# Shaping an antibody Fv against a Bradyrhizobium DUF3658 protein

The starting design is an antibody Fv, a pair of heavy-chain and light-chain variable domains, with no clearly predicted position on its target. That target is a DUF3658 domain-containing protein from Bradyrhizobium, or possibly one domain of it. All structures and binding changes here come from computer prediction, not laboratory measurement.

Target sequence: MLSILDGIMFPMHSLLTVGGKMSPELVDQTILASCKPQFLKVIRIIGDVDRVMNGTKVDFIADRIKALVKAGRLEAAGNLNRWEASEIRLTGK

Starting design: VH: QVQLKQSGPGLVAPSQSLSITCTVSGFSFQLHDFSWVRQPPGKGLEWLGVIKVDGSTSYNSALKSRLTISKDNSKSQVFLKMNSLQSEDTARYYCASLNVTRLDISYWGQGTSVTVSA VL: DVLMTQSPLSLPVSLGDQASISCRSSQSLLDEKGDNLLEWYLQKPGQSPKLLIYKGSERASGVPNRFSGSGSGTDFTLKISRVEAEDLGVYYCFQNYYGPYTFGGGTKLEIK

Predicted structure:
Amino acid sequence: MLSILDGIMFPMHSLLTVGGKMSPELVDQTILASCKPQFLKVIRIIGDVDRVMNGTKVDFIADRIKALVKAGRLEAAGNLNRWEASEIRLTGK
Amino acid sequence: QVQLKQSGPGLVAPSQSLSITCTVSGFSFQLHDFSWVRQPPGKGLEWLGVIKVDGSTSYNSALKSRLTISKDNSKSQVFLKMNSLQSEDTARYYCASLNVTRLDISYWGQGTSVTVSA
Amino acid sequence: DVLMTQSPLSLPVSLGDQASISCRSSQSLLDEKGDNLLEWYLQKPGQSPKLLIYKGSERASGVPNRFSGSGSGTDFTLKISRVEAEDLGVYYCFQNYYGPYTFGGGTKLEIK
Repeated sequence: MLSILDGIMFPMHSLLTVGGKMSPELVDQTILASCKPQFLKVIRIIGDVDRVMNGTKVDFIADRIKALVKAGRLEAAGNLNRWEASEIRLTGK
Repeated sequence: QVQLKQSGPGLVAPSQSLSITCTVSGFSFQLHDFSWVRQPPGKGLEWLGVIKVDGSTSYNSALKSRLTISKDNSKSQVFLKMNSLQSEDTARYYCASLNVTRLDISYWGQGTSVTVSA
Repeated sequence: DVLMTQSPLSLPVSLGDQASISCRSSQSLLDEKGDNLLEWYLQKPGQSPKLLIYKGSERASGVPNRFSGSGSGTDFTLKISRVEAEDLGVYYCFQNYYGPYTFGGGTKLEIK
């Protein structure tokens, strides 16, 4: 329903998430964009994704974080099964 | 949209226990701390305790021997249990939430009116 | 426990007046990041409390700009620049820095 008006990309959360909950690729991109080389709390990253991708379930975001760590894109400190007490960062060069 | 719906008994006999369930919809339950607050008739607000995102709890000092706060993330529910109720525990009991990643929003349930009488 | 003292207990005003409500804590609420862990709530008659101000001075989402919070450490003030009929109720300050967390005793805003 929402469209690009007059050719300008809107910074609208609904355009990125319209009908698109459970889009692993968009969630992964948002996770990676929120992370830094230094460790940040996982709950902060999940909160950032939740704000941008309204309607995406927290457990799905947490599972994508685990997948990104397994794929070598992120490093974790702590047990990601208890993400409430864990930290992540972008993998070093 | 966001709702914190409370359920529980309205009338409790002295020395019995109170159990209230707060059922949450419309937001990311796991990102919130949840507090319980009560208000005796005609009086001010009294904080009872909190359950944090990580599951840790903290309680009102005078009441903590009688209070248990717990939650179930899979059901989006927060629970208050209070033992050994007396007449002075008559109050309206509220659950309230705070998103720990967004401090500008706090949500409150409608409150549960609890009367302790024989 | 941190004692939160509000004044006045009752504040009668005319519509359109400015209102000022004071809250004093027995201990500093200023944390190491420079944030004051002090909130203001309004409870309208027959309703649940509603967050107005967080961190001592920041307006919560959807709160009109006629509400402002100021102060730091132990002394805090809530101001309403032009009181409207919908502003009636009891205002509470609340600290969430030191457990157990505590409310002030409340200030009842009344229209004359």

Numbering is sequential along each chain and follows no antibody scheme. Each variant is built on the running best and compared with it.

## The heavy-chain loops

The first variant combines heavy-chain S28Y, D54N and V100L, in CDR-H1, CDR-H2 and CDR-H3 respectively. Predicted binding is reduced. Neither design can be placed reliably on the target, so contacts cannot explain why. The start remains the running best.

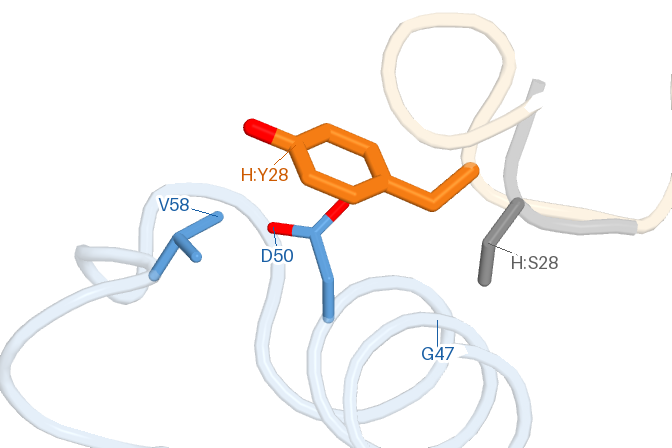
Heavy-chain S28Y near target G47, D50 and V58, with the old binder laid onto the new pose (old side chain gray, new one orange, target residues blue). Each close-up shows one of several predicted models, with close polar atoms joined by dashes; the text goes by what most predictions agree on, which may be fewer bonds.

Heavy-chain V53Y, in CDR-H2, is predicted to strengthen binding. The Fv now has a defined position, with the tyrosine lying against target I43 and E84 and hydrogen bonding to the E84 backbone. Tyrosine probably supplies reach and a polar tip that valine lacks. This variant becomes the running best.

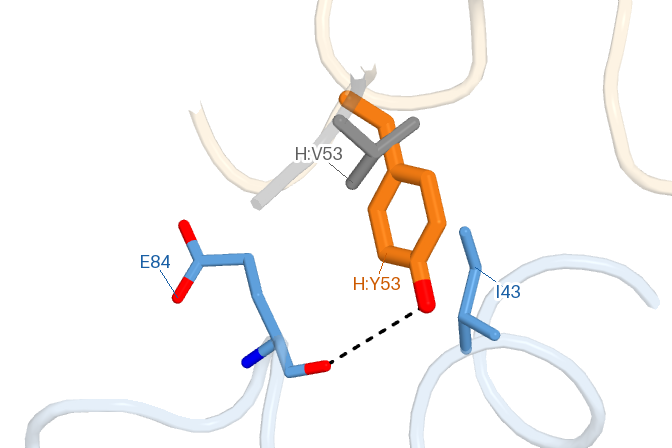
Heavy-chain V53Y with target I43 and E84.

With heavy-chain L31A and T101S, the Fv is much less likely to bind, by the model. Heavy-chain L31 had nestled among target I43, I46, D50 and V58, while heavy-chain T101 touched target I43 and G47. Now the placement is uncertain. Both replacements remove nonpolar surface, which may leave the target's helical patch poorly covered, but their effects cannot be separated.

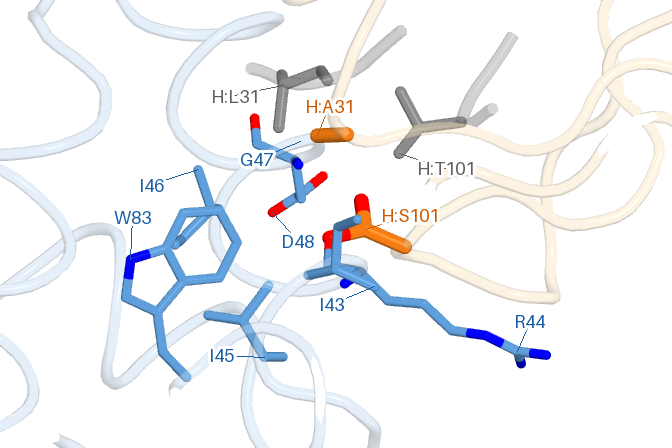
Heavy-chain L31A and T101S with target residues including I43, I46 and G47.

Heavy-chain Y53W is predicted to weaken binding sharply. The tyrosine's contacts with target I43 and E84 give way to an unresolved pose. An aromatic ring alone seems insufficient: tryptophan is bulkier and has no hydroxyl.

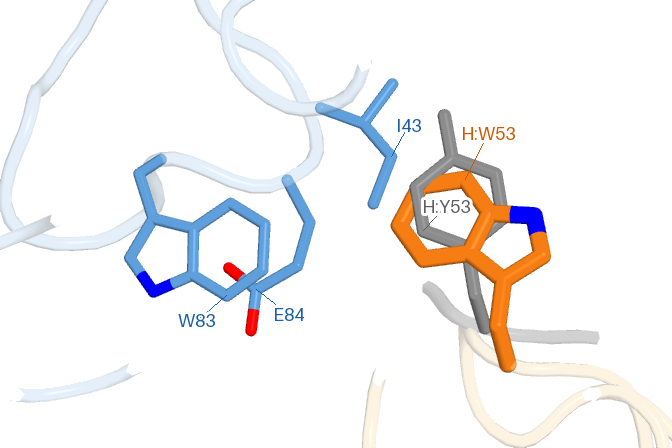
Heavy-chain Y53W with target I43, W83 and E84.

Pairing heavy-chain L31M with Y53K greatly reduces predicted binding. Both original residues touched target I43, and the variant has no dependable placement. Exchanging a branched side chain and a rigid ring for flexible chains, one of them charged, plausibly loosens the fit, though either replacement could be responsible.

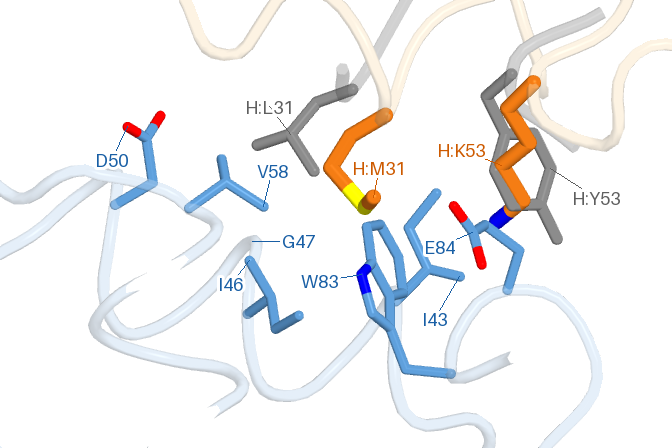
Heavy-chain L31M and Y53K laid onto the earlier pose, near target I43, I46, V58 and E84.

Heavy-chain H32Y, Y53V and N99D together make binding far less likely, by the model. Neither H32 nor N99 had a consistent target contact, whereas Y53 engaged target I43 and E84. The pose is uncertain, as it was at the start, so the return to valine is the likeliest cause.

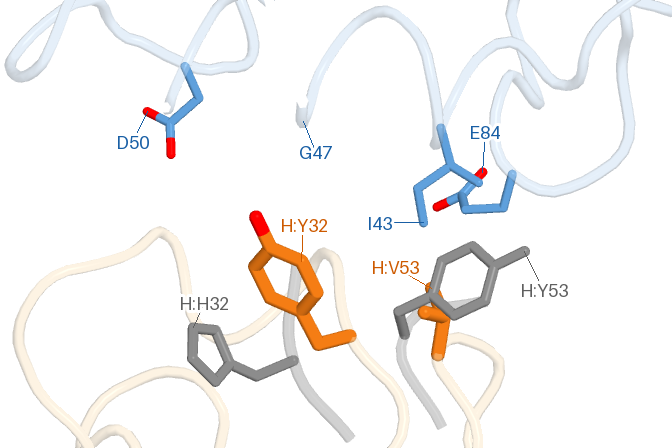
Heavy-chain Y53V and H32Y with target I43, G47, D50 and E84.

## CDR-H3 and CDR-H2

Heavy-chain R102Q, in CDR-H3, improves predicted binding. The arginine only grazed target R51, while the glutamine rests against it. A neutral, polar side chain probably avoids the repulsion between two positive charges. The running best now carries heavy-chain V53Y and R102Q.

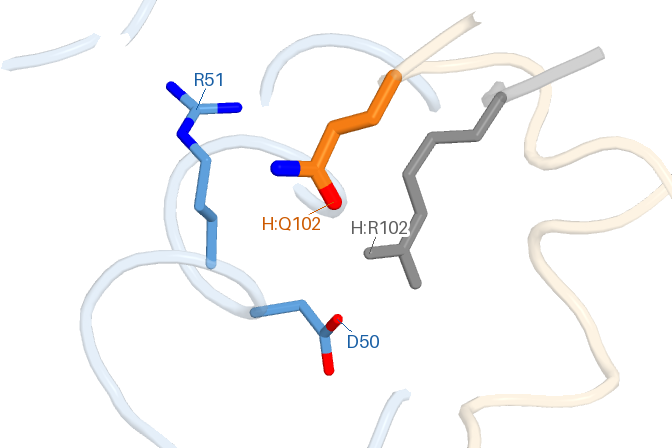
Heavy-chain R102Q with target D50 and R51.

The combination of heavy-chain Y53D, V100S and D104A is predicted to weaken binding greatly. Y53 and V100 both leaned on target I43, while D104 had no regular target partner. The variant finds no reliable pose, perhaps because aspartate and serine make poor neighbors for a hydrophobic isoleucine.

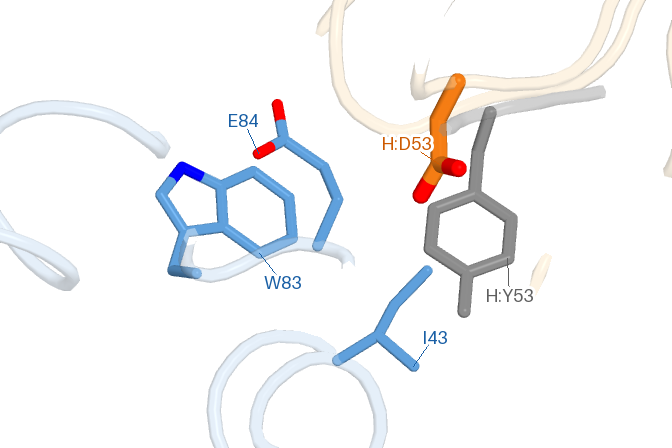
Heavy-chain Y53D laid onto the earlier pose, near target I43, W83 and E84.

With heavy-chain I105K, predicted binding is essentially unchanged. Neither side chain keeps contact with the target, which may be why this CDR-H3 position tolerates a charge. The running best stays as it is.

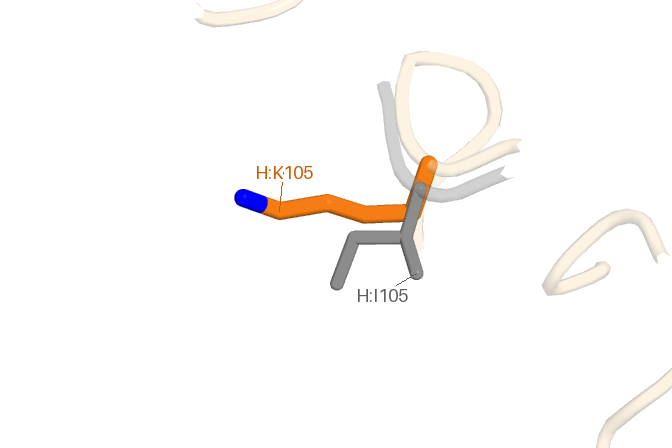
Heavy-chain I105K, with no target residue near enough to draw.

Heavy-chain Y53F and D54G together sharply reduce predicted binding. Both original residues touched target E84, and the placement now becomes unclear. Phenylalanine lacks the hydroxyl that presumably bonds to the E84 backbone, while glycine removes a side chain and adds flexibility. The pair therefore does not isolate the hydroxyl's value.

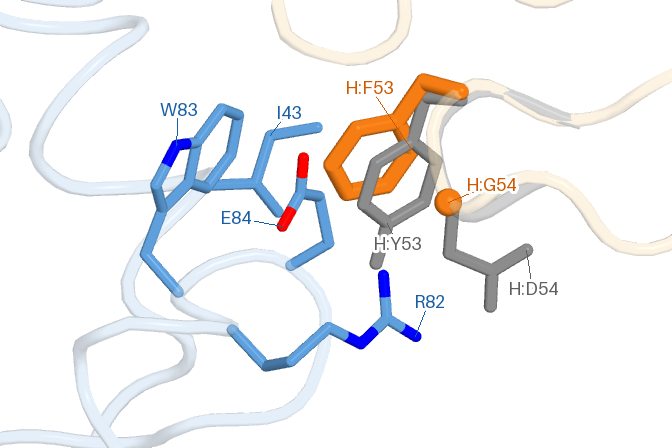
Heavy-chain Y53F and D54G laid onto the earlier pose, near target I43, R82, W83 and E84.

## Facing target D50 and I43

Heavy-chain S28D, in CDR-H1, leaves the Fv much less likely to bind, by the model. The serine formed a hydrogen bond to target D50, and the variant has no well-defined pose. A charged aspartate side chain cannot donate that bond and would be expected to repel D50.

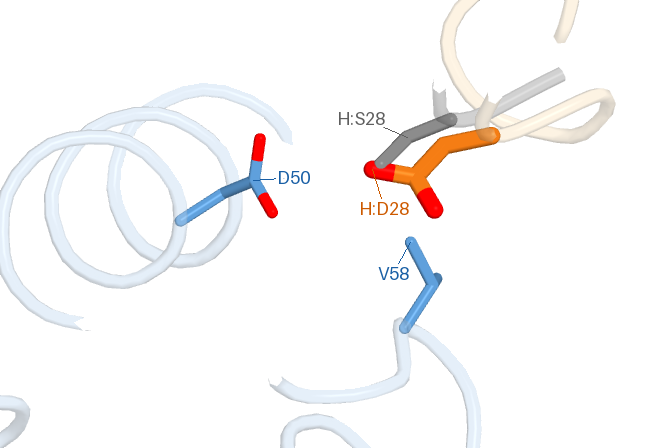
Heavy-chain S28D with target D50 and V58.

Heavy-chain V100I is predicted to weaken binding. Valine and isoleucine both sit against target I43, so the contacts do not explain the difference. The extra carbon may crowd an already snug fit.

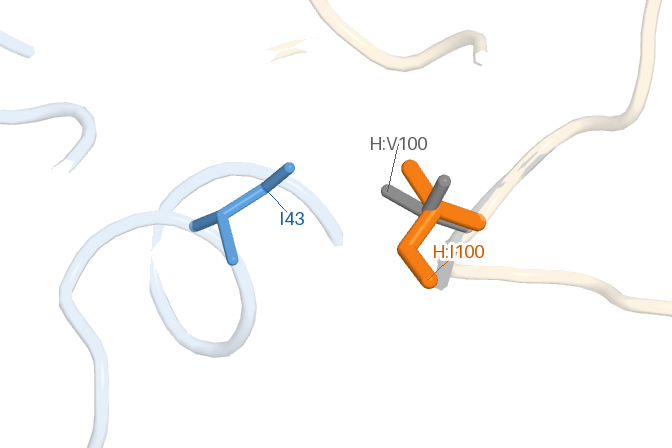
Heavy-chain V100I with target I43.

## The periphery and the contact loops

Combining heavy-chain I105K with light-chain Y98H, in CDR-L3, improves predicted binding. Neither position holds a target contact before or after, so any mechanism is probably indirect. Since I105K alone made no clear difference to the same running best, the gain points to Y98H, by itself or in concert with the lysine. Both are carried forward.

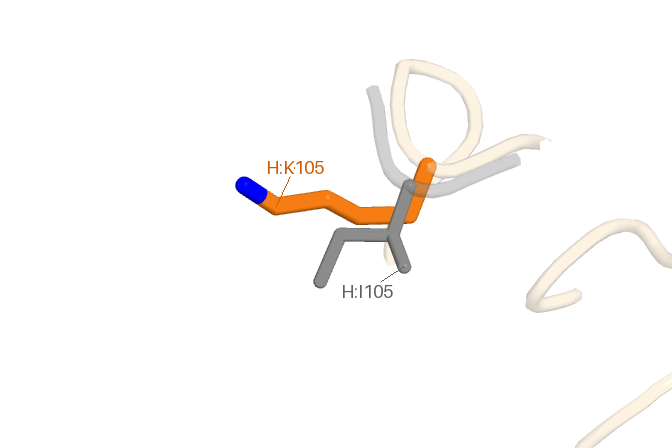
Heavy-chain I105K, with no target residue within drawing range.

With heavy-chain S28G, predicted binding is greatly reduced. The hydrogen bond to target D50 disappears, and glycine makes no lasting contact in its place. Because neutral glycine and charged aspartate both fare poorly, the serine hydroxyl itself probably matters.

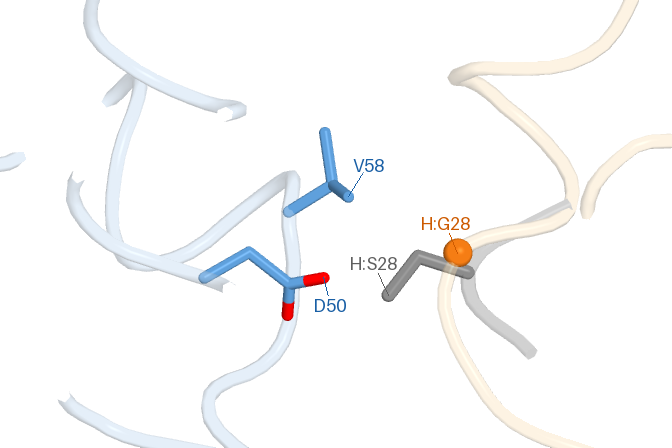
Heavy-chain S28G with target D50 and V58.

The variant carrying heavy-chain H32Y, L98K and S106A is more likely to bind, by the model. None of these positions consistently touches the target in either design. Meanwhile, heavy-chain T101 loses its contact with target G47 and its hydrogen bonding to target R51. The contacts do not account for the gain, which might reflect altered loop shape, and no single replacement can be credited. All three join the running best.

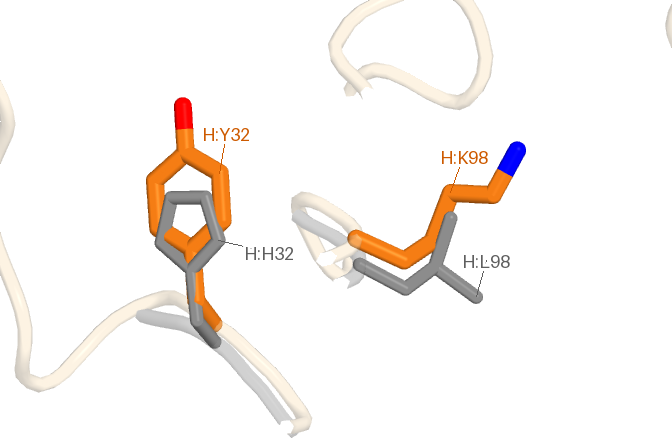
Heavy-chain H32Y and L98K, with no target residue close enough to show.

Heavy-chain L31Y, D54Y and T101L together are predicted to weaken binding severely. L31 had fitted against target I43, I46, D50 and V58, heavy-chain D54 against target E84, and heavy-chain T101 against target I43. The variant can no longer be placed with confidence. Every replacement adds bulk at an existing contact, so crowding is a reasonable guess.

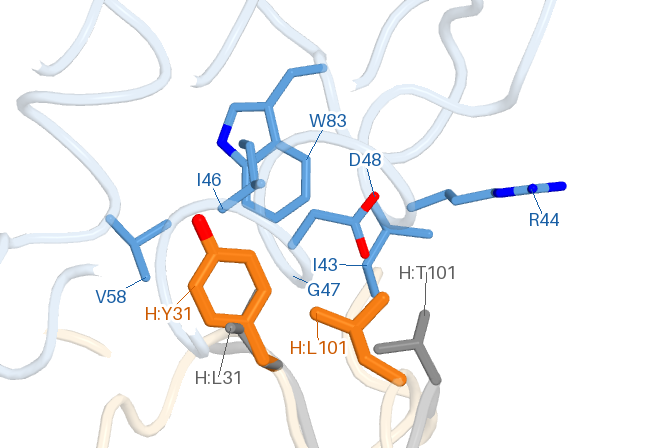
Heavy-chain L31Y and T101L laid onto the earlier pose, near target I43, I46, G47 and V58.

## The whole interface

The overall best design carries heavy-chain H32Y, V53Y, L98K, R102Q, I105K and S106A, plus light-chain Y98H. By the model, it is far more likely to bind than the start, and its interface is predicted with confidence.

Final design: VH: QVQLKQSGPGLVAPSQSLSITCTVSGFSFQLYDFSWVRQPPGKGLEWLGVIKYDGSTSYNSALKSRLTISKDNSKSQVFLKMNSLQSEDTARYYCASKNVTQLDKAYWGQGTSVTVSA VL: DVLMTQSPLSLPVSLGDQASISCRSSQSLLDEKGDNLLEWYLQKPGQSPKLLIYKGSERASGVPNRFSGSGSGTDFTLKISRVEAEDLGVYYCFQNYHGPYTFGGGTKLEIK

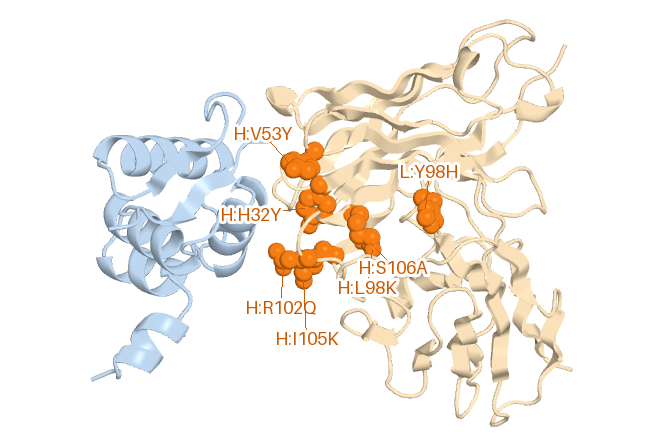
The final complex, with the target pale blue, the binder pale orange and side chains that differ from the start as orange spheres.

The predictions favor a heavy-chain surface fitted closely around target I43. Heavy-chain L31, Y53, V100 and T101 all meet there, with the leucine extending to target I46, D50 and V58. Tyrosine is preferred at heavy-chain position 53, where it also touches target W83 and E84 and hydrogen bonds to the E84 backbone. Valine is preferred to isoleucine at position 100. Leucine at 31 and threonine at 101 also look worth keeping, although they were only replaced in combinations.

Around this center, the predictions favor polar side chains: the hydroxyl of heavy-chain S28 for target D50, and neutral heavy-chain Q102 beside target R51. Heavy-chain D54 lies against target E84, and heavy-chain Q30 touches target V58 and hydrogen bonds to target D59, but neither was tested on its own.

The changes to avoid are shrinking, enlarging or charging the side chains around target I43, removing the hydrogen bond donor for target D50, and placing like charges opposite target D50 or R51. Loop positions outside direct contact appear to offer more room for change, and can improve predicted binding in ways the contacts do not reveal.